Target, the ribosomal silencing factor RsfS from Eubacteriales: MVDKKILDLATQIAGILEEKKAQDVRIFRVADRTVIADYFVIATGTSSTHVKALTDEVEFKLGEEGKYPTHSEGYDHAGWIVLDYDSILVHVFQKDSREFFKLEKLWADAEEIKSHMDAKKEGNGK

Starting nanobody, numbered sequentially along its chain: DVQLVESGGGLVQPGGSLRLSCAASESTFSRSIMAWYRQGPGEQRELVAVIIVKGFANYADSVKGRFTISRDNAKNMVYLLMSNLRPEDTAVYYCNRLFSDPWGQGTQVTVSS

Predicted complex (target, then binder):
């Protein structure tokens, strides 16, 4: 029940990011690898402006539901922005930063949630 | 005003260990992704490790499995534990907010037999 609500929120965030044209949006379950969160939601923006817009939209949409990050970091440079929603960490990178940090190696070993494939199915119909 | 002070470098033999420390001001530290960089003789400065406020960390491939970054948010400290050191780890090591200028003075690590 509680884990399902957290997963639903992670999926909602991924959807917001995909709607704003983030690239390579992924959800990883990390609860068995770290105590800092249950899920990572990871996305790529095409520029610092796009990365800021992606995170602003997540904050805006969730804020309409009374949900706010307890912490955020990296906004000024926007090479890597983190939004902390307690059980979910949202990571939005510029493309060069995502390749440089190679975070996909770390999250490739974690369970990837592919239930947001609805966005991929919709993208295929475009 | 100096916002970051690196320390803990020294001369060590191959296979040895060192622990680097970085003392930062609260304003520099508390909402920042922190990083260790290094610059070897005649080389470009490279990113070694990063850590977010909540403690998630990542590493350059060249040091993965040998180095551990950590942070103490109550003390505004960042650490780099270096194990199984190799001669190619010889460099001046710098701590900073990720993507930030300016740089501190750094701390020299020399790995030599």
């Amino acid at each position: 029940m509680v884990d399902k609500k957290i997963l639903d929120l992670a999926t909602q965030i991924a959807g917001i990011l995909e709607e704003k044209k983030a690239q390579d949006v992924r959800i990883f379950r990390v609860a068995d690898r770290t105590v800092i969160a249950d899920y990572f939601v990871i996305a790529t923006g095409t520029s610092s402006t796009h990365v800021k817009a992606l995170t602003d939209e997540v904050e805006f949409k969730l804020g309409e539901e009374g949900k706010y990050p307890t912490h955020s970091e990296g906004y000024d440079h926007a090479g890597w922005i983190v939004l902390d929603y307690d059980s979910i960490l949202v990571h939005v990178f510029q493309k060069d930063s995502r390749e440089f940090f190679k975070l996909e190696k770390l999250w490739a070993d974690a369970e990837e949630i592919k239930s947001h494939m609805d966005a991929k199915k919709e993208g295929n119909g475009k | 005003d100096v916002q970051l002070v690196e320390s803990g470098g020294g001369l060590v033999q191959p296979g040895g260990s060192l622990r680097l420390s970085c003392a930062a001001s609260e304003s520099t530290f508390s909402r920042s992704i922190m990083a260790w960089y290094r610059q070897g003789p005649g080389e470009q400065r490279e990113l070694v490790a990063v850590i977010i406020v909540k403690g998630f960390a990542n590493y350059a491939d060249s040091v993965k499995g040998r180095f551990t970054i950590s942070r103490d948010n109550a003390k505004n400290m960042v650490y780099l534990l270096m194990s199984n050191l190799r001669p190619e780890d010889t460099a001046v090591y710098y701590c900073n907010r990720l993507f930030s200028d300016p740089w501190g003075q750094g701390t020299q690590v020399t790995v030599s037999s």

All structures and binding outcomes here were predicted from modeled complexes, and none was measured.

## Trial 1: I52P

In the binder's CDR2, I52 rested against the target's W80 and V82. Under I52P, predicted affinity moved sharply downward, and the starting design was kept. The variant could not be placed on the target with confidence. Proline restricts the backbone and lacks an amide hydrogen, so it may have distorted the loop as well as removing a branched hydrophobic side chain.

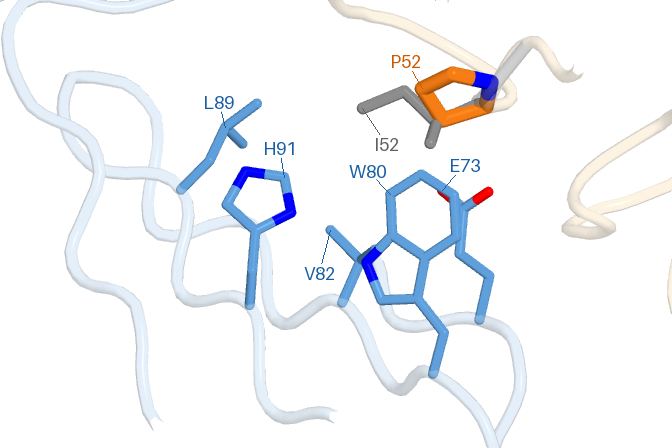
I52P laid onto the earlier pose near W80 and V82, with the old side chain gray, the new one orange and target residues blue. Here and below, any dashes link polar atoms that lie close in one sampled model; only those that persist from model to model count as bonds in the text.

## Trial 2: V53Y

The neighboring V53 touched the target's H71 and E73, and its backbone hydrogen-bonded to E73. Per the model, V53Y enhanced recognition, giving a new best design so far. Tyrosine kept the H71 contact and the backbone bond but no longer lay against E73. The binder's S30 gained a backbone hydrogen bond to H71, while its R31 left H71 and its D61 lost a salt bridge to the target's K102. The larger side chain may have seated the loops better, though this mixed exchange does not clearly explain the gain.

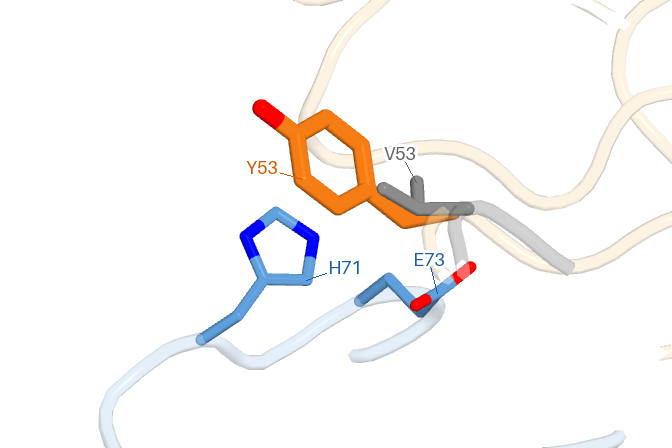
V53Y with the target's H71 and E73.

## Trial 3: I33V/K54F

I33, in CDR1, lay against the target's E73 and W80. K54, in CDR2, formed a salt bridge with the target's D84, touched I36 and hydrogen-bonded to the backbones of I36 and D86. With I33V/K54F, predicted affinity fell steeply, and the pair was dropped. No reliable pose emerged. Phenylalanine cannot supply lysine's charge or hydrogen bonds, a plausible cause, but the shortening at position 33 may also have mattered.

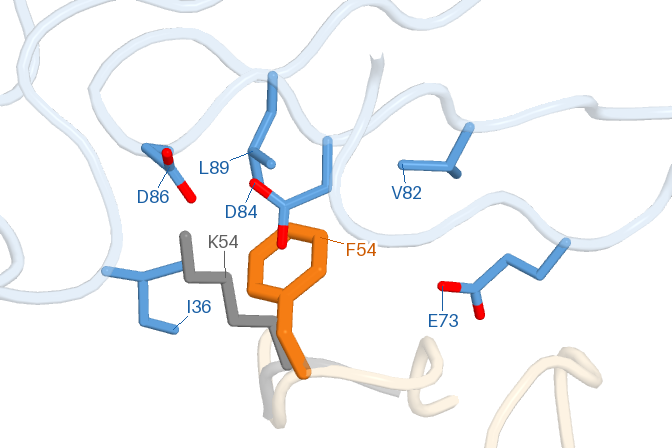
K54F laid onto the earlier pose near the target's I36, D84 and D86.

## Trial 4: K54H

This trial changed only K54, the binder's link to the target's I36, D84 and D86. With K54H, predicted binding suffered greatly, and lysine stayed. Histidine still touched I36 and D84 and hydrogen-bonded to D84, but the salt bridge and the bonds to the target backbone disappeared. The site seems to need a long, positively charged side chain that reaches the carboxylate and the backbone carbonyls together. Histidine is shorter and mostly neutral.

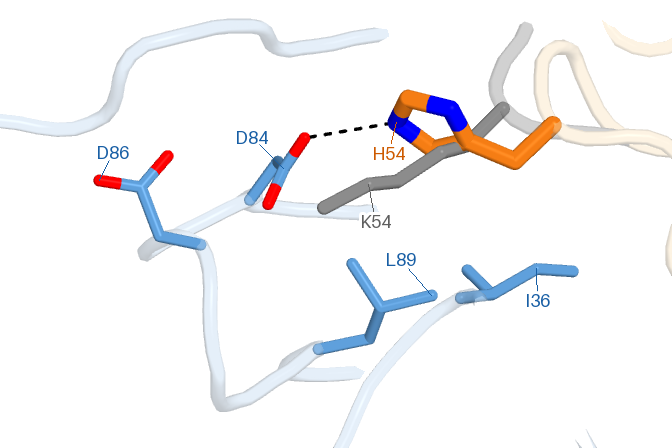
K54H with the target's I36, D84 and D86.

## Trial 5: G55F

G55, in CDR2, had no steady contact with the target. Under G55F, modeled affinity moved far downward, and the change was discarded. Phenylalanine reached the target's T34, but the whole binder shifted. Its R31 now paired with the target's D84 and its Y53 met I36, while CDR1 lost its hydrogen bonds to H71 and G74 and its contact with E73. Glycine may have allowed a turn, or a close approach, that a bulky residue could not.

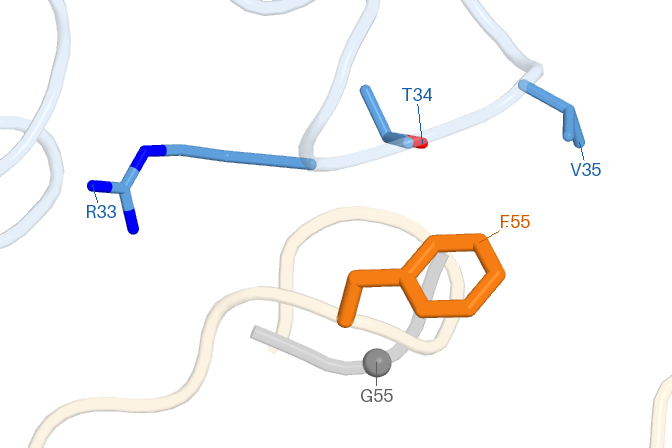
G55F near the target's T34, with the old binder laid onto the new pose.

## Trial 6: F99R

F99, in CDR3, lay across the target's H77, G79, S97 and F101. Per the model, F99R impaired recognition, so it was not kept. Arginine only grazed H77, G79 and S97 and lost F101. A flexible, charged chain probably covered this patch less well than a flat ring.

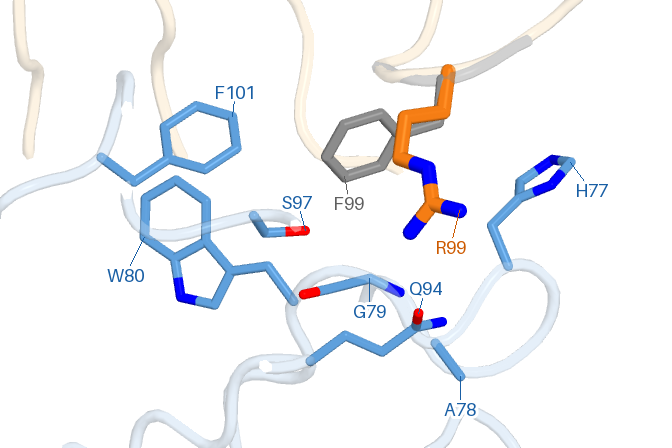
F99R with the target's H77, G79, S97 and F101.

## Trial 7: S32K/V50I

The binder's S32, in CDR1, only brushed the target's E73, while its V50, in CDR2, sat against W80 and F101. With S32K/V50I, predicted affinity fell a long way, and neither change was retained. Lysine formed no salt bridge with E73. Isoleucine kept W80 but traded F101 for L103, the binder's I52 lost V82, and the CDR1 hydrogen bonds to H71 and G74 vanished. Added bulk may have pushed the loops out of register, though either change could have been responsible.

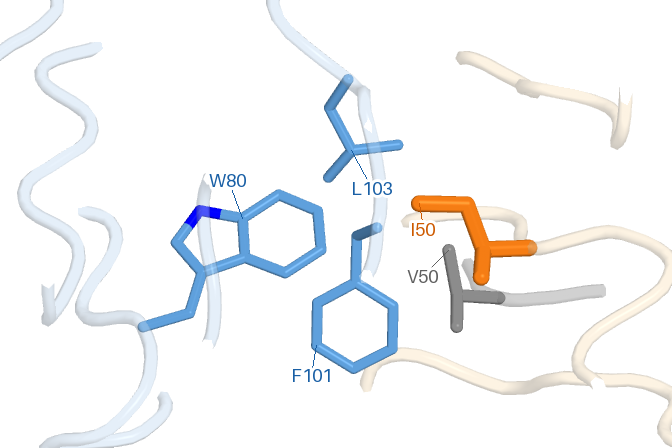
V50I with the target's W80, F101 and L103.

## Trial 8: F99L

F99L put an aliphatic side chain in place of the ring that touched the target's H77, G79, S97 and F101. Predicted binding suffered, and the best design so far stood. Leucine kept H77 and F101, and its backbone hydrogen-bonded to H77, but G79 and S97 were left uncovered. In this design, hydrophobicity alone apparently did not replace the ring's breadth.

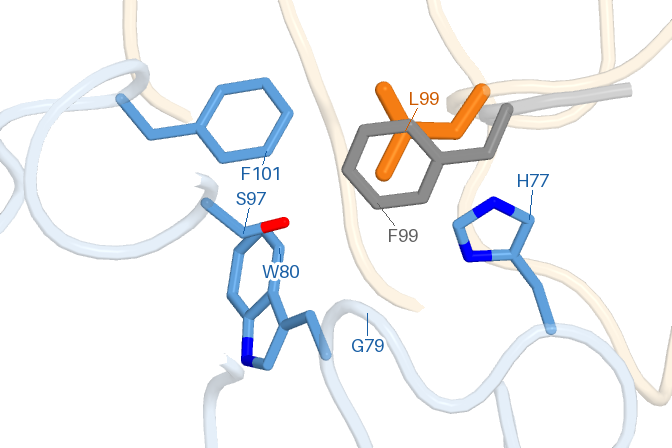
F99L with the target's H77, G79, S97 and F101.

## Trial 9: F99A

F99A cut the same CDR3 ring back to a methyl group. Under this change, computed affinity moved downward, and phenylalanine remained. Alanine touched only the target's H77, so lost coverage was again the likely cause. Even removing the ring, however, cost less than replacing the binder's K54 with histidine.

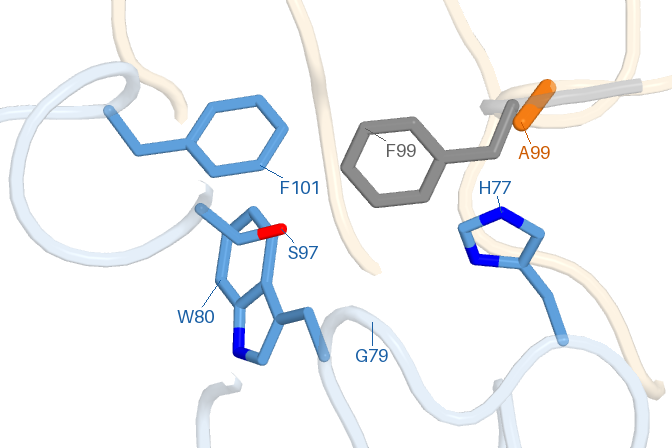
F99A with the target's H77, G79, S97 and F101.

## Trial 10: R31N/N58I

R31, in CDR1, hydrogen-bonded to the target's S72 and shared a backbone-to-backbone bond with G74. N58, in CDR2, bonded to the backbone of the target's F101 and touched L106. Per the model, R31N/N58I enhanced recognition, and both changes joined V53Y in the best design so far.

N31 kept only the G74 bond. I58 gave up its hydrogen bond and nestled among W80, F101, L103 and L106, while the binder's F56 lost L106 and its F99 lost F101. A nonpolar side chain plausibly suited this hydrophobic cluster better than an amide, but neither change was tested alone.

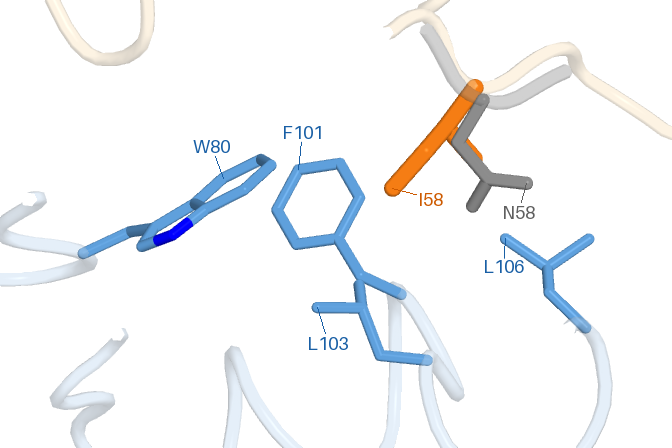
N58I with the target's W80, F101, L103 and L106.

## Trial 11: I33R

The binder's I33 lay against the target's acidic E73 and aromatic W80. With I33R, predicted affinity fell sharply, and the change was rejected. Arginine kept both contacts, formed a salt bridge with E73 and hydrogen-bonded to the backbones of both residues. Elsewhere, the binder's S30 lost its bond to H71, and its F99 exchanged G79 for F101. The new bonds probably did not repay the cost of stripping water from a large charged group and fitting it into the interface.

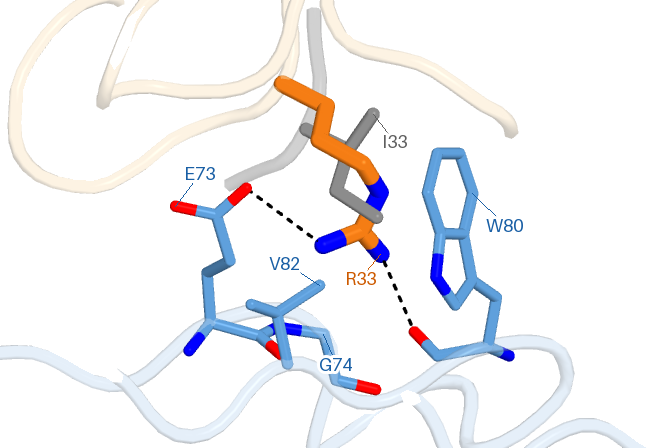
I33R with the target's E73 and W80.

## Trial 12: I52F/F56V

In CDR2, I52 touched the target's W80 and V82, and F56 touched I36, F40 and W107. With I52F/F56V, modeled binding suffered heavily, and the pair was set aside. F52 swapped V82 for H91, and V56 reached only I36. Despite some new contacts nearby, the binder's S30, N31 and K54 lost their hydrogen bonds to H71, G74 and I36, respectively. Crowding at position 52, a gap at position 56, or both could account for the result.

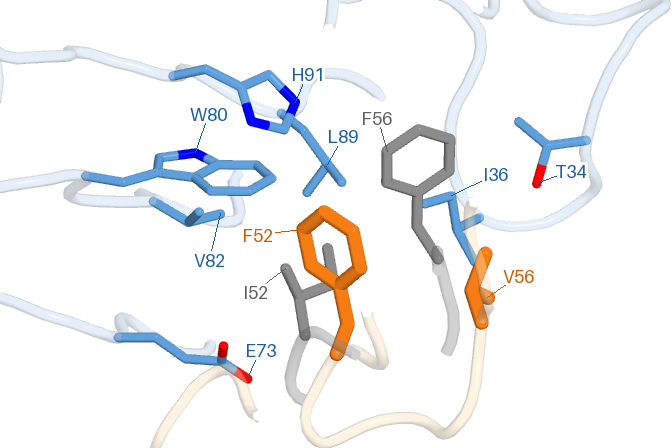
I52F/F56V with the target's I36, W80, V82 and H91.

## Trial 13: F56A/I58V

The binder's F56 met the target's I36, F40 and W107, while its I58 met W80, F101, L103 and L106. Under F56A/I58V, predicted affinity moved steeply downward, so both larger residues stayed. Alanine hardly reached I36, and valine kept only F101, although the binder's F99 regained F101. Shrinking both side chains probably left too much of the hydrophobic surface unfilled.

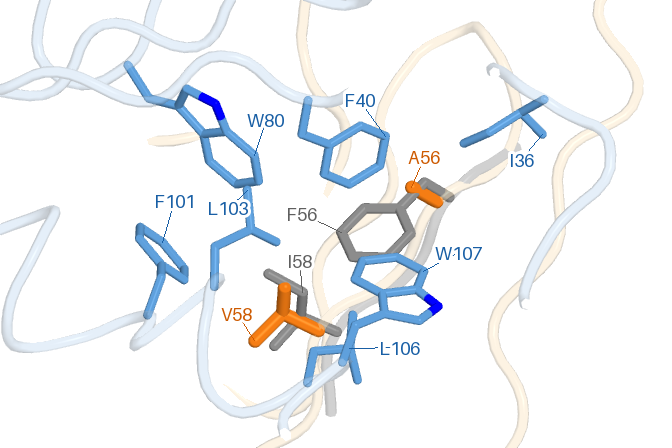
F56A/I58V with the target's I36, F40, W80, F101, L103, L106 and W107.

## Trial 14: Y53L

The binder's Y53 rested on the target's H71 and bonded to E73 through its backbone. Per the model, Y53L left recognition about the same, and tyrosine was retained. Leucine kept both interactions and also touched S72, E73, V82, D84 and L89. The binder's R71 gained a salt bridge with the target's E73, amid small rearrangements around F101 and L106. The extra contacts brought no clear benefit, which suggests that a sizeable side chain against H71 sufficed, aromatic or not.

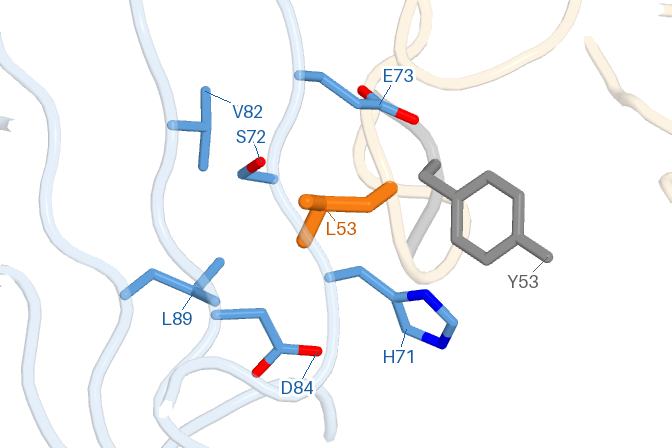
Y53L with the target's H71, S72, E73, V82, D84 and L89.

## Trial 15: F56L

This trial changed only F56, whose ring lay against the target's I36, F40 and W107. With F56L, predicted affinity rose, and the variant became the best design so far. Leucine kept F40 and W107, let go of I36 and took over the L106 contact from the binder's I58. Its branched shape may have fitted between the target's rings better than a rigid phenyl group, while offering more reach than valine or alanine.

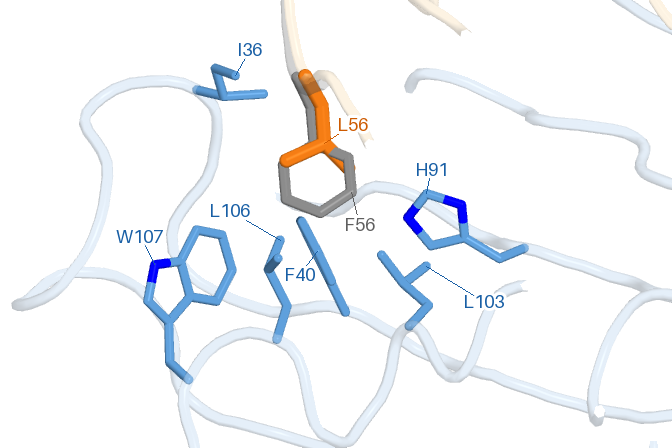
F56L with the target's I36, F40, L106 and W107.

## Trial 16: L56Q

The binder's new L56 sat among the target's F40, L106 and W107. With L56Q, predicted binding suffered, and leucine stayed. Glutamine touched L103 and W107 but lost F40, and the L106 contact passed back to the binder's I58. The two side chains are similar in size, so the likely problem was a polar amide in nonpolar surroundings with no hydrogen-bond partner.

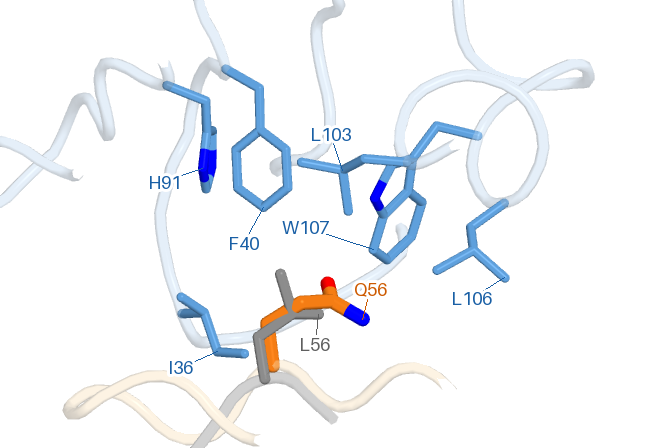
L56Q with the target's F40, L103, L106 and W107.

## Trial 17: N31Y/F99N

The binder's N31 held the target's G74 backbone to backbone, and its F99 touched H77, G79 and F101. Under N31Y/F99N, predicted affinity barely moved, and the pair was not adopted. Y31 kept the G74 bond, N99 touched only H77, and the binder's L98 lost W80. The contacts do not explain why losing the ring was tolerated here. Tyrosine may have compensated, or position 99 may have mattered less after the intervening changes.

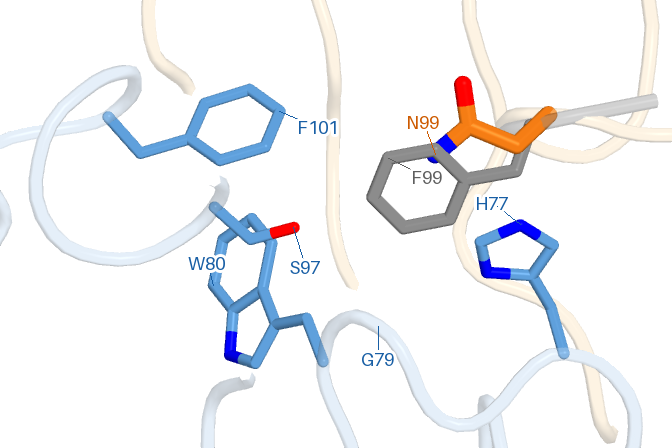
F99N with the target's H77, G79 and F101.

## Trial 18: N31T

This trial changed only N31, whose link to the target was the backbone bond with G74. Per the model, N31T left recognition essentially intact, and asparagine remained. Threonine made the same bond, as arginine and tyrosine had. The position probably tolerated variety because its main chain did the work.

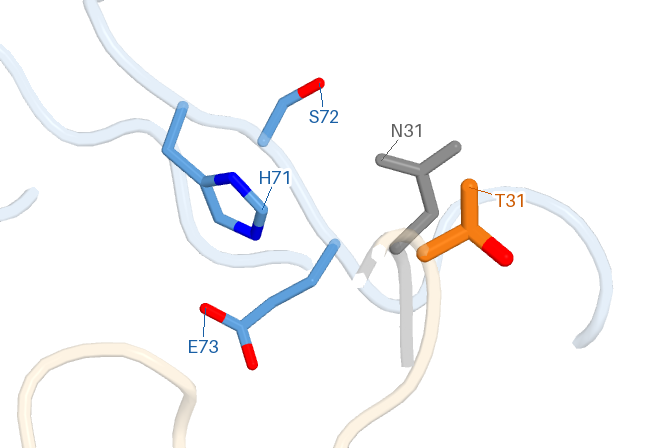
N31T near the target's H71, S72 and E73.

## Trial 19: Y53T/K54N

The binder's Y53 touched the target's H71 and bonded to E73, while its K54 engaged I36, D84 and D86. With Y53T/K54N, predicted affinity fell greatly, and both changes were dropped. Threonine kept tyrosine's interactions and added hydrogen bonds to H71 and E73, but asparagine retained only a contact with I36. The binder's V50 gained W80, and its S30 lost the H71 bond. Given the K54H result, losing lysine was the likelier cause, though the smaller residue at position 53 may have contributed.

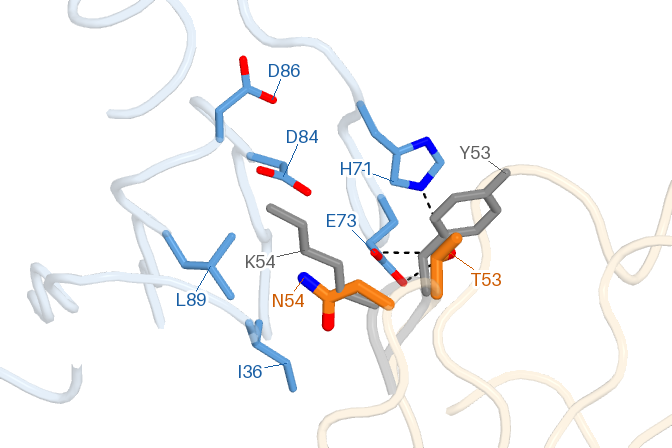
Y53T/K54N with the target's I36, H71, E73, D84 and D86.

## The final design

The best design overall came from trial 15 and carried R31N/V53Y/F56L/N58I. It was predicted to bind far better than the starting nanobody, with a confidently modeled interface.

Final sequence: DVQLVESGGGLVQPGGSLRLSCAASESTFSNSIMAWYRQGPGEQRELVAVIIYKGLAIYADSVKGRFTISRDNAKNMVYLLMSNLRPEDTAVYYCNRLFSDPWGQGTQVTVSS

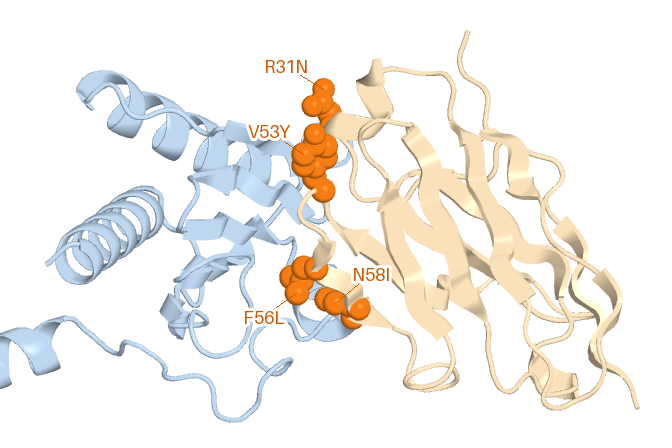
The final complex, with the target pale blue, the binder pale orange and the changed side chains as orange spheres.

## What the target wants

The predictions favored a hydrophobic core built largely from CDR2. The binder's I33, I52, I58 and L98 surrounded the target's W80, and its L47, V50, I58 and L98 covered F101. Leucine at position 56 suited F40, L106 and W107 better than phenylalanine or glutamine. At position 99, phenylalanine was preferred over H77 and G79, though one paired change did without it.

Around this core, the predictions favored lysine at position 54 for the target's D84 and the nearby backbone, tyrosine or leucine at 53 against H71, and glycine at 55. The backbones of binder residues 30, 31 and 53 bonded to H71, G74 and E73, respectively, and the side chain at 31 could vary.

The predictions weighed against replacing K54, against proline at 52, arginine at 33 or phenylalanine at 55, and against shrinking 56 and 58 together. Added contacts were no guarantee of better predicted binding, and several of the steepest drops came with the loss of CDR1's backbone hydrogen bonds to the target.